Which side chains suit a loop-and-strand surface on a small phage protein?

The binder covers a patch of the target built mostly from loops, with a strand and a short helical stretch beside them. The patch mixes acidic side chains with exposed greasy and aromatic ones, and it has bare backbone that a neighbor can hydrogen-bond to. The target belongs to the GroES chaperonin family and comes from an uncultured Caudovirales phage; the sequence shown may be one domain of it. The binder is a 94-residue bundle of three helices, and helices 2 and 3 face the target. All structures here are modelled, and every verdict on binding comes from a computed interface score, not a laboratory measurement.

Target sequence: MKLYDVPRNTWVMPVEDTIAPPGAREVSVGEAVLFDHVDGMYSYCKDLHGNIVHLPAWQEVTICDNPP

Starting binder sequence: SEEELEELVEELMEEHEEDLEEALEAIEEELEKNGLDAEKILAKYKKEFRQQARRIIKRIIKRVKPGQIRKLIRKKIKEMAKELAKAIIKMVQQ

Modelled complex:
């Protein structure tokens, strides 16, 4: 499903290759991140360590009910 | 080499400049259909759209047979434009 259709504060995993803003870390396929909200082309998410990471607003993801 | 890859990416960006401009115009048109100030909105995202296109082109070069690269680039640029327009409209509608 597209990330812009996911509810806020939901753990997701990318199912396709990701793209990050210049200078930002790329999120791996299958890496669980906590989605907060979309802001244009990208979203604000947090990785397992609490670091801010970005996924494209239209990123294909699955919902992760039990984050590692 | 990485230098040769970046040079090819820039060559393909230049080759697809008209596709990028058409994609941006398609986004503008879709935003205007939804009552949004497309010019102001696109001013915020134009640079990021082009940067994401560069990253996609680089990945296509690494994974796709040489004879299919240009066709896939054009397809991905058009797809990105449609998805960006949808994402902006959803964001504004909350």
């Amino acid at each position: 499903m597209k990330l812009y259709d996911v509810p806020r504060n939901t753990w997701v995993m990318p199912v396709e290759d990701t793209i990050a803003p210049p200078g930002a870390r790329e999120v791996s396929v299958g890496e669980a991140v906590l989605f907060d909200h979309v802001d244009g082309m990208y979203s604000y998410c947090k990785d397992l360590h609490g670091n801010i990471v970005h996924l494209p607003a239209w990123q294909e993801v699955t919902i992760c009910d039990n984050p590692p | 080499s990485e230098e040769e890859l970046e040079e090819l990416v820039e060559e393909l960006m230049e080759e697809h400049e008209e596709d990028l401009e058409e994609a941006l115009e398609a986004i503008e048109e879709e935003l205007e259909k939804n009552g949004l100030d497309a010019e102001k909105i696109l001013a915020k995202y134009k640079k990021e759209f082009r940067q994401q296109a560069r990253r996609i082109i680089k990945r296509i070069i690494k994974r796709v047979k040489p004879g299919q690269i240009r066709k896939l680039i054009r397809k991905k640029i058009k797809e990105m434009a449609k998805e960006l327009a949808k994402a902006i409209i959803k964001m504004v509608q909350q």

Each question below tests a design against the parent sequence, meaning the best one so far. A design predicted to bind better becomes the new parent; otherwise the parent stays. Try to answer before reading on.

How would binding to the target shift if the binder took on Y45E? It would probably strengthen, and E45 joins the parent sequence. Position 45 is in helix 2, where the tyrosine packs against the target's G40. The glutamate keeps that packing and adds a hydrogen bond to the backbone of the target's M41. A likely reason is that a polar side chain can use exposed backbone here.

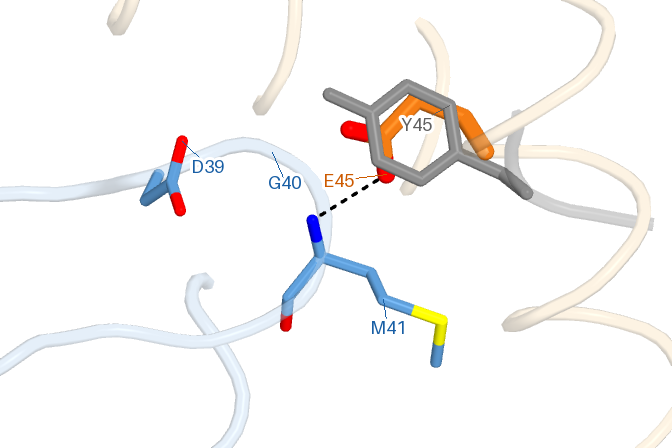
Close-up of Y45E near the target's D39, G40 and M41, with the old side chain in gray, the new one in orange and the target's residues in blue. Only one of the repeated predictions is pictured each time, with dashes for its possible hydrogen bonds; only those that persist from model to model count as bonds in the text.

True or false: E48R would cost the binder some of its binding to the target. False; it is predicted to gain binding, and R48 is carried forward. In helix 2, E48 only packs against the target's M41. R48 still does, and it also packs on Y42, forms a salt bridge with D39 and hydrogen-bonds to D39's backbone. The probable cause is charge: a positive side chain suits the acidic D39, where a negative one does not.

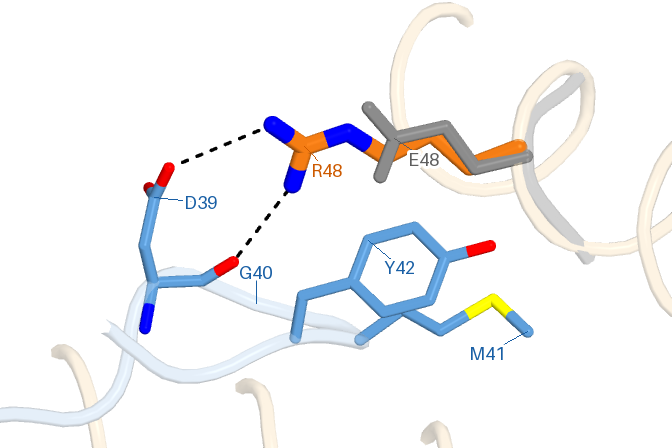
Close-up of E48R beside the target's D39, G40, M41 and Y42.

True or false: relative to the parent sequence, L8M would favor binding to the target. False; binding is predicted to be about the same, so L8 stays. This residue lies in helix 1, and neither leucine nor methionine makes a steady contact with the target. Exchanging one greasy side chain for another away from the interface would be expected to matter little.

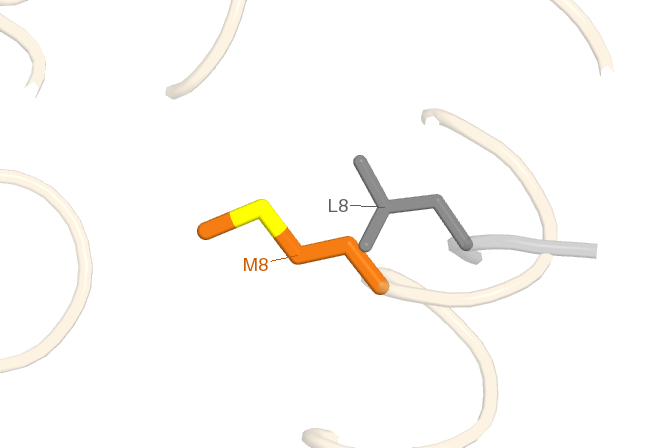
Close-up of L8M, with no target residue near enough to be drawn.

How would binding shift if the binder took on R59E? It would likely weaken, and the parent sequence is kept. In helix 2, R59 packs on the target's I19 and forms a salt bridge with E26. E59 has no steady contact with the target, and R48 also loses its salt bridge with D39. The simplest inference is that a negative side chain is poorly matched to the acidic E26.

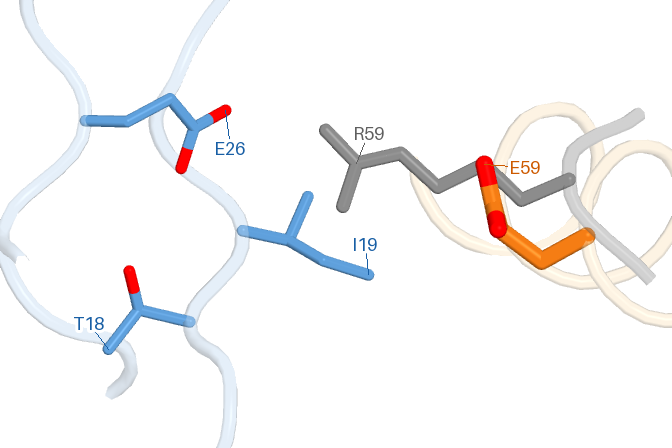
Close-up of R59E near the target's T18, I19 and E26.

True or false: K90F would cost the binder some of its binding to the target. True; a large loss is predicted, and K90 stays. This helix 3 lysine packs on the target's Y4 and forms a salt bridge with D5. The phenylalanine still packs on Y4 but has no charge to offer D5, which probably accounts for part of the loss. Nearby, K86 also gives up its packing on Y4.

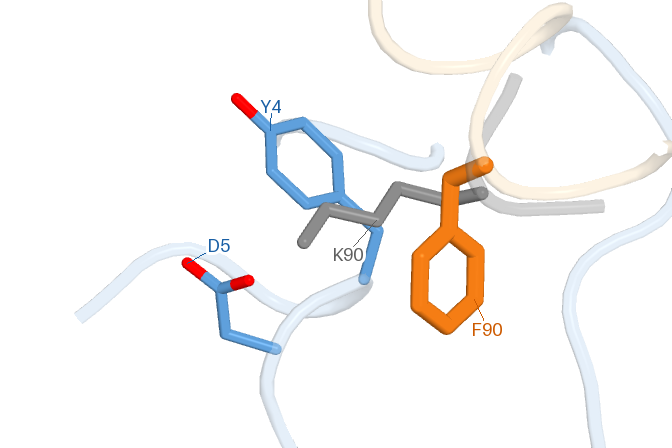
Close-up of K90F beside the target's Y4 and D5.

True or false: relative to the parent sequence, A87T would favor binding to the target. False; it is predicted to disfavor binding strongly, and A87 remains. In helix 3, the small alanine lies lightly against the target's Y4, V38, G40, A57 and W58. Threonine packs on A57 alone. The side chain's extra bulk may be hard to fit here. R48 and Q52 lose contacts too, though R59 and R63 gain some.

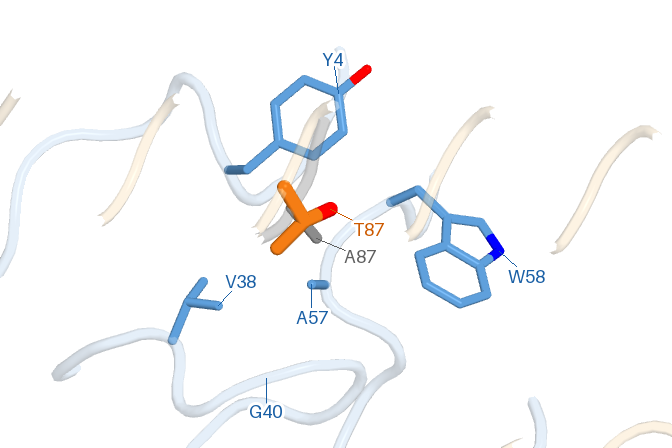
Close-up of A87T among the target's Y4, V38, G40, A57 and W58.

How would binding shift if the binder took on R63K? It would probably stay about the same, so the change is not carried forward. Position 63 is in helix 2, near the target's D17, but in the parent sequence's model the arginine makes no steady contact, and neither does the lysine. Both carry a positive charge, so a small effect is unsurprising.

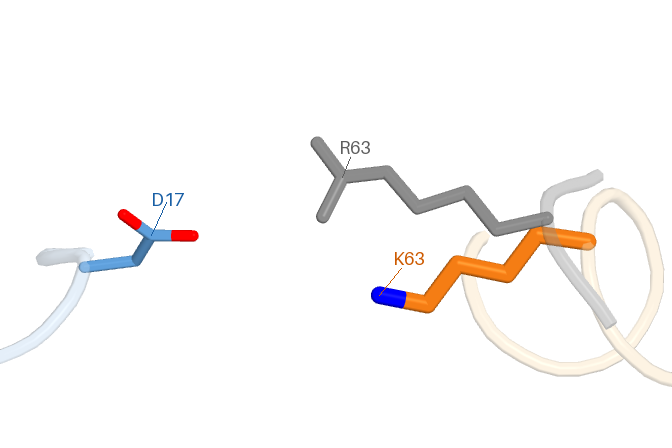
Close-up of R63K near the target's D17.

True or false: R48Q together with M91Q would cost the binder some of its binding to the target. True; binding is predicted to weaken, and both changes are dropped. In helix 2, R48 holds D39 by a salt bridge and a backbone hydrogen bond, while Q48 only grazes M41. In helix 3, M91 packs on D39; Q91 does so too, adding V38 and a hydrogen bond to G40's backbone. The loss of charge at 48 is a plausible cause, but the pair cannot be separated.

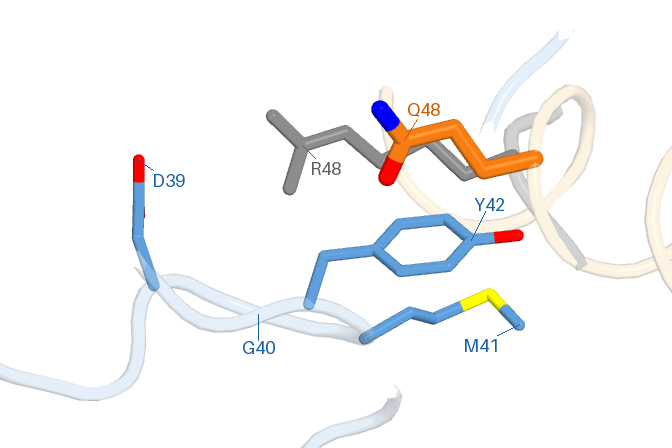
Close-up of R48Q near the target's D39, G40, M41 and Y42.

True or false: relative to the parent sequence, A87N would favor binding to the target. False; a large loss of binding is predicted, and A87 stays. The alanine rests lightly among Y4, V38, G40, A57 and W58 of the target, whereas the model cannot place the asparagine reliably, so its contacts are unknown. As with threonine, a larger and more polar side chain may simply not suit this spot.

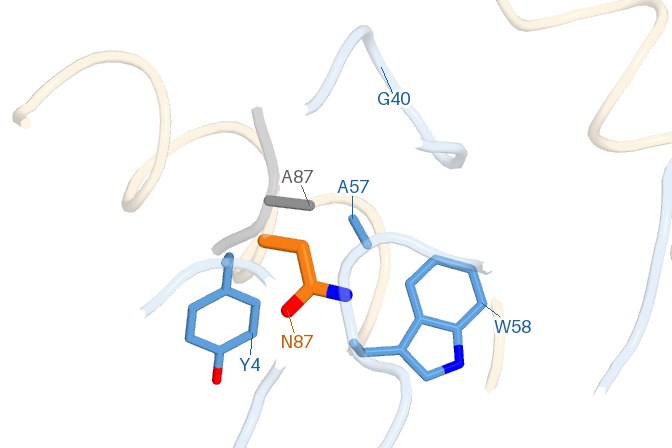
Close-up of A87N near the target's Y4, G40, A57 and W58.

How would binding shift if the binder took on A87G and Q94M together? It would likely weaken by a large margin, so neither change is kept. G87, in helix 3, still grazes Y4, V38, G40 and A57 but no longer W58. At the binder's end, Q94 gives up a hydrogen bond to V38's backbone, while M94 packs on the target's R8, F35, H37 and V38. That added packing does not rescue the design, and the contacts do not show which change does the harm.

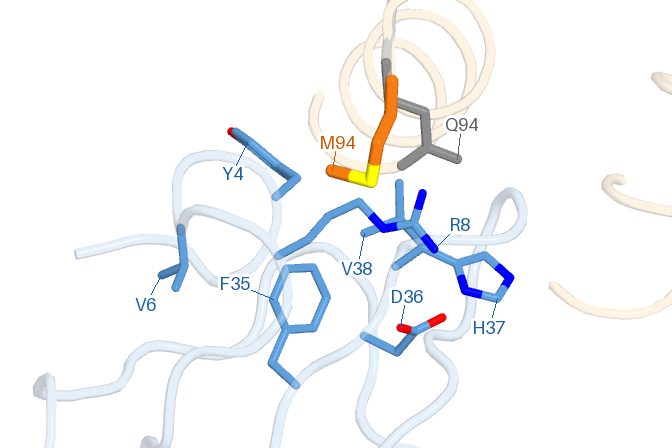
Close-up of Q94M near the target's Y4, V6, R8, F35, D36, H37 and V38.

True or false: E45Q would cost the binder some of its binding to the target. True; weaker binding is predicted, and E45 stays. The contacts do not explain it: in helix 2, glutamine packs on G40 and hydrogen-bonds to M41's backbone just as glutamate does, and R59, R63 and M91 even gain contacts. What the side chain loses is its negative charge, which may itself be of value here.

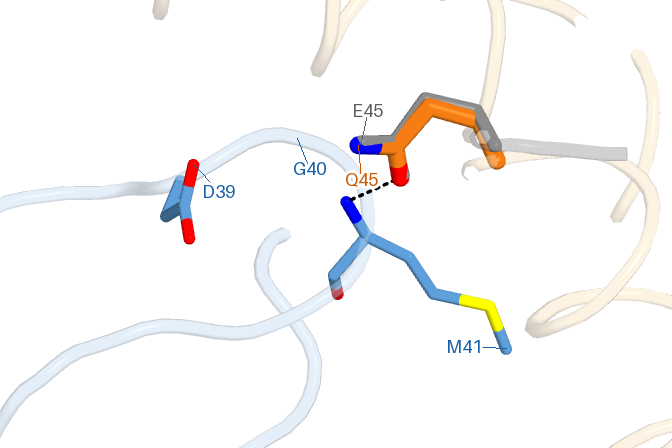
Close-up of E45Q near the target's D39, G40 and M41.

True or false: relative to the parent sequence, K90Y would favor binding to the target. False; it is predicted to disfavor binding strongly, and K90 stays. Tyrosine in helix 3 packs on the target's Y4, as the lysine does, but the salt bridge with D5 is gone. Phenylalanine showed the same pattern, so a hydroxyl on the ring does not appear to replace the positive charge.

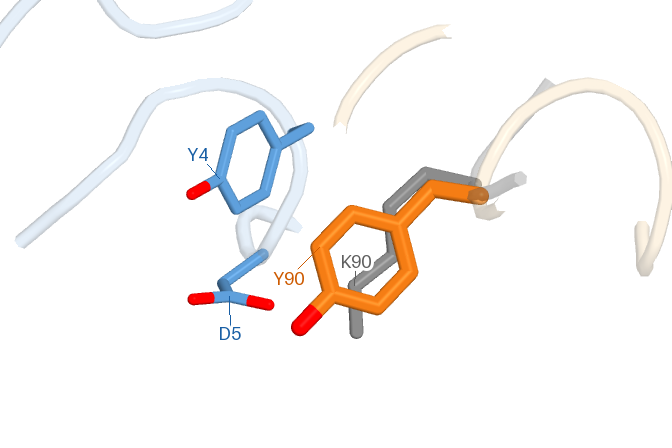
Close-up of K90Y beside the target's Y4 and D5.

How would binding shift if the binder took on H16F and Q52H together? It would probably strengthen, and both changes enter the parent sequence. Position 16, in helix 1, has no steady target contact before or after. In helix 2, Q52 packs on I19, M41 and Y42 and hydrogen-bonds to Y42 and to A20's backbone. H52 gives up the A20 bond, keeps the rest and adds packing on P56 and W58. The aromatic ring may suit that greasy surface, but the two changes were never tested apart. R59 and R63 also gain salt bridges with D17, while R48 loses its own with D39.

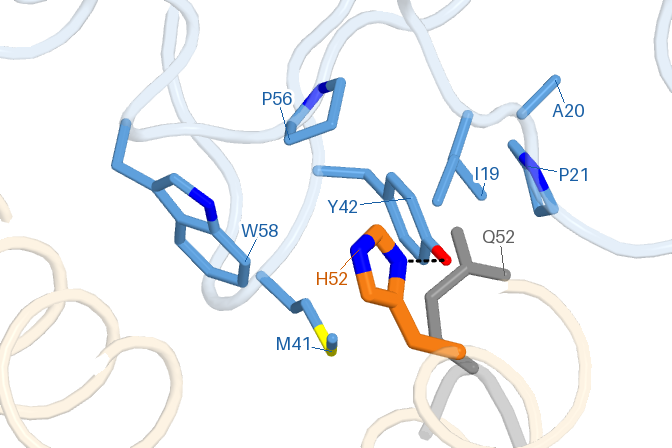
Close-up of Q52H among the target's I19, A20, P21, M41, Y42, P56 and W58.

True or false: K44R together with L84Q would cost the binder some of its binding to the target. True; binding is predicted to weaken, and neither change is kept. In helix 2, K44 and R44 both form a salt bridge with the target's D39. In helix 3, L84 and Q84 both pack on M41 and W58. The contacts barely differ, though a polar glutamine would be expected to suit that greasy pair less well than leucine.

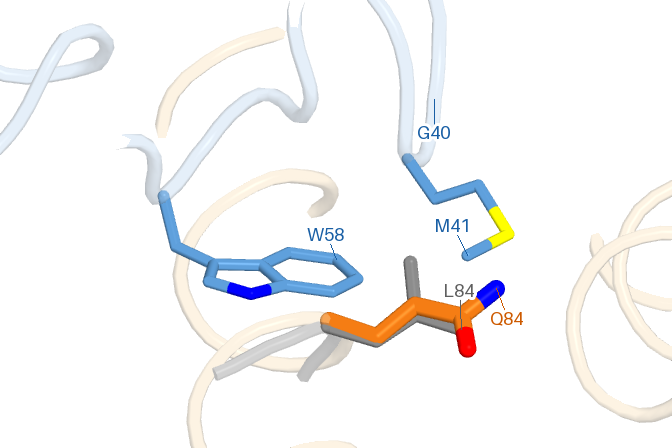
Close-up of L84Q near the target's G40, M41 and W58.

True or false: relative to the parent sequence, E14K with K44R would favor binding to the target. False; binding is predicted to be about the same, and the parent sequence stands. Position 14, in helix 1, makes no steady contact with either side chain, and R44 keeps the salt bridge with D39. Since K44R appears here without a loss, L84Q looks the likelier culprit in the previous design, though this is not proof.

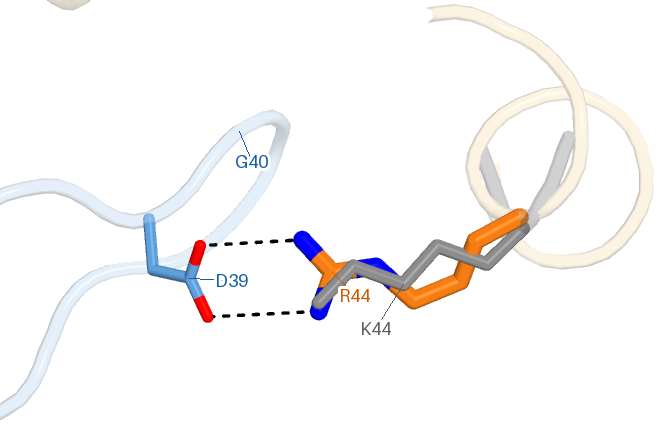
Close-up of K44R near the target's D39 and G40.

How would binding shift if the binder took on I56V? It would probably not shift much, and I56 is retained. In helix 2, isoleucine and valine both pack on the target's I19. The two are similar greasy side chains, differing slightly in size, so this contact seems to tolerate the trim.

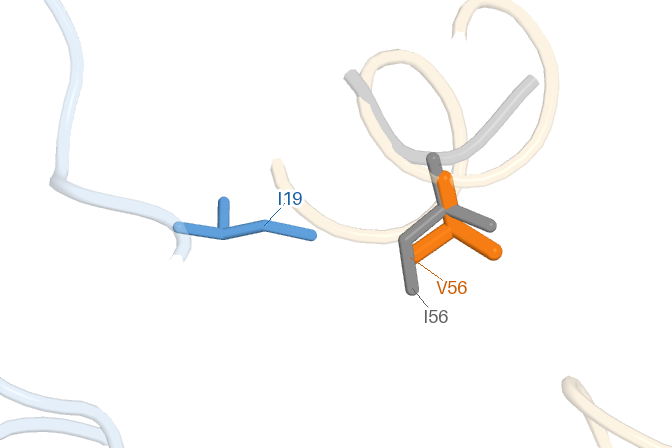
Close-up of I56V against the target's I19.

True or false: E83Q together with Q94W would cost the binder some of its binding to the target. True; a loss is predicted, and both changes are dropped. In helix 3, E83 forms a salt bridge with K2, hydrogen-bonds to Y4 and packs on W58. Q83 keeps the last two but, being uncharged, loses the salt bridge, a plausible cause. At the chain's end, Q94 grazes Y4 and W94 grazes V38, so its share is unclear.

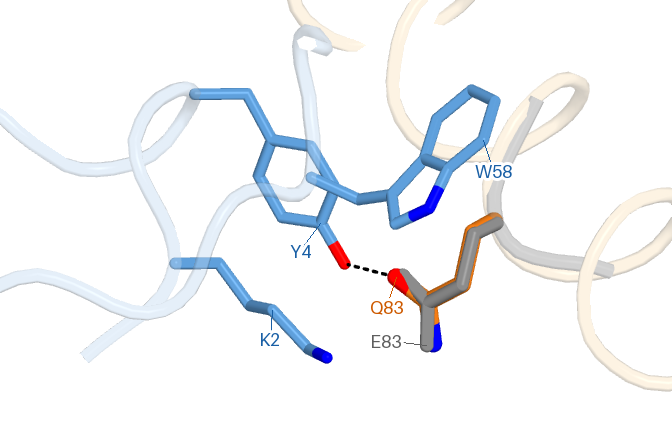
Close-up of E83Q near the target's K2, Y4 and W58.

True or false: relative to the parent sequence, R48I with E83D would favor binding to the target. False; it is predicted to disfavor binding strongly, and the parent sequence is unchanged. In helix 2, R48 hydrogen-bonds to D39's backbone and packs on Y42; I48 packs on M41 and Y42 but cannot make that bond. In helix 3, D83 keeps all of E83's contacts. That points toward position 48, without settling the matter.

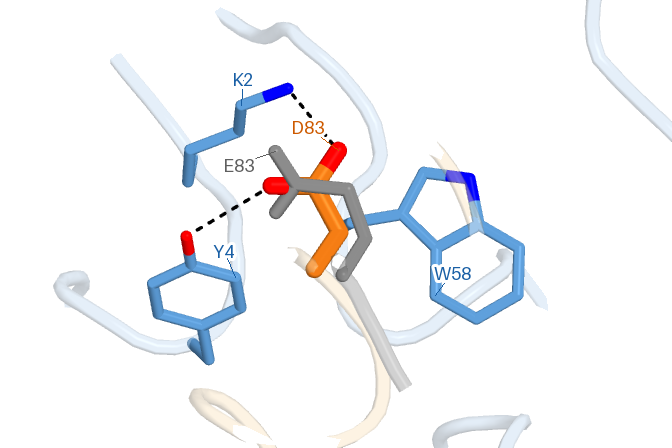
Close-up of E83D near the target's K2, Y4 and W58.

The best design overall is therefore the parent sequence that came out of H16F with Q52H, which also carries Y45E and E48R. It is predicted to bind far better than the starting binder.

Final binder sequence: SEEELEELVEELMEEFEEDLEEALEAIEEELEKNGLDAEKILAKEKKRFRQHARRIIKRIIKRVKPGQIRKLIRKKIKEMAKELAKAIIKMVQQ

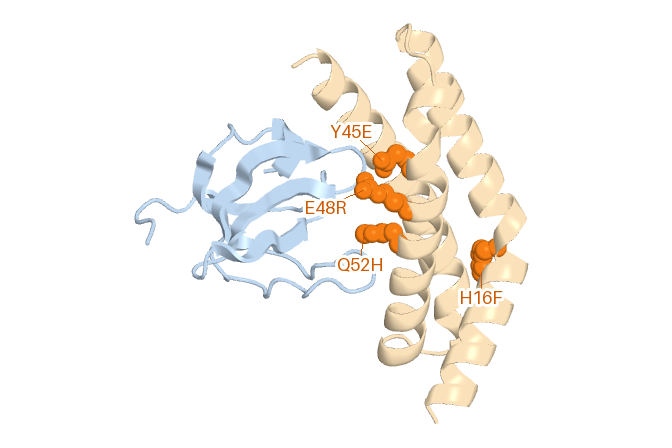
The whole final complex, with the target in pale blue, the binder in pale orange and the side chains that differ from the start, at positions 16, 45, 48 and 52, as orange spheres.

What does this target want from a binder? The predictions favor matching its charges first. K90 should stay a lysine beside D5 and Y4, since both aromatic replacements lose heavily. Position 59 favors arginine over glutamate near D17 and E26. Position 48 favors arginine near D39; glutamine and isoleucine there both came with losses, though each alongside another change. Position 83 seems to want glutamate facing K2, with the same caution. Position 45 favors glutamate over both tyrosine and glutamine.

Next comes fit. Position 87 favors alanine: threonine and asparagine fare far worse, and so does glycine, though only tested with Q94M. Position 56 needs a greasy side chain against I19, and either isoleucine or valine serves. Leucine at 84 looks preferable to glutamine against M41 and W58, and histidine at 52 is promising beside P56 and W58, but neither was tested alone. The main things to avoid are acidic side chains facing the target's acidic residues, aromatic rings in place of K90, and anything bulkier than alanine at 87.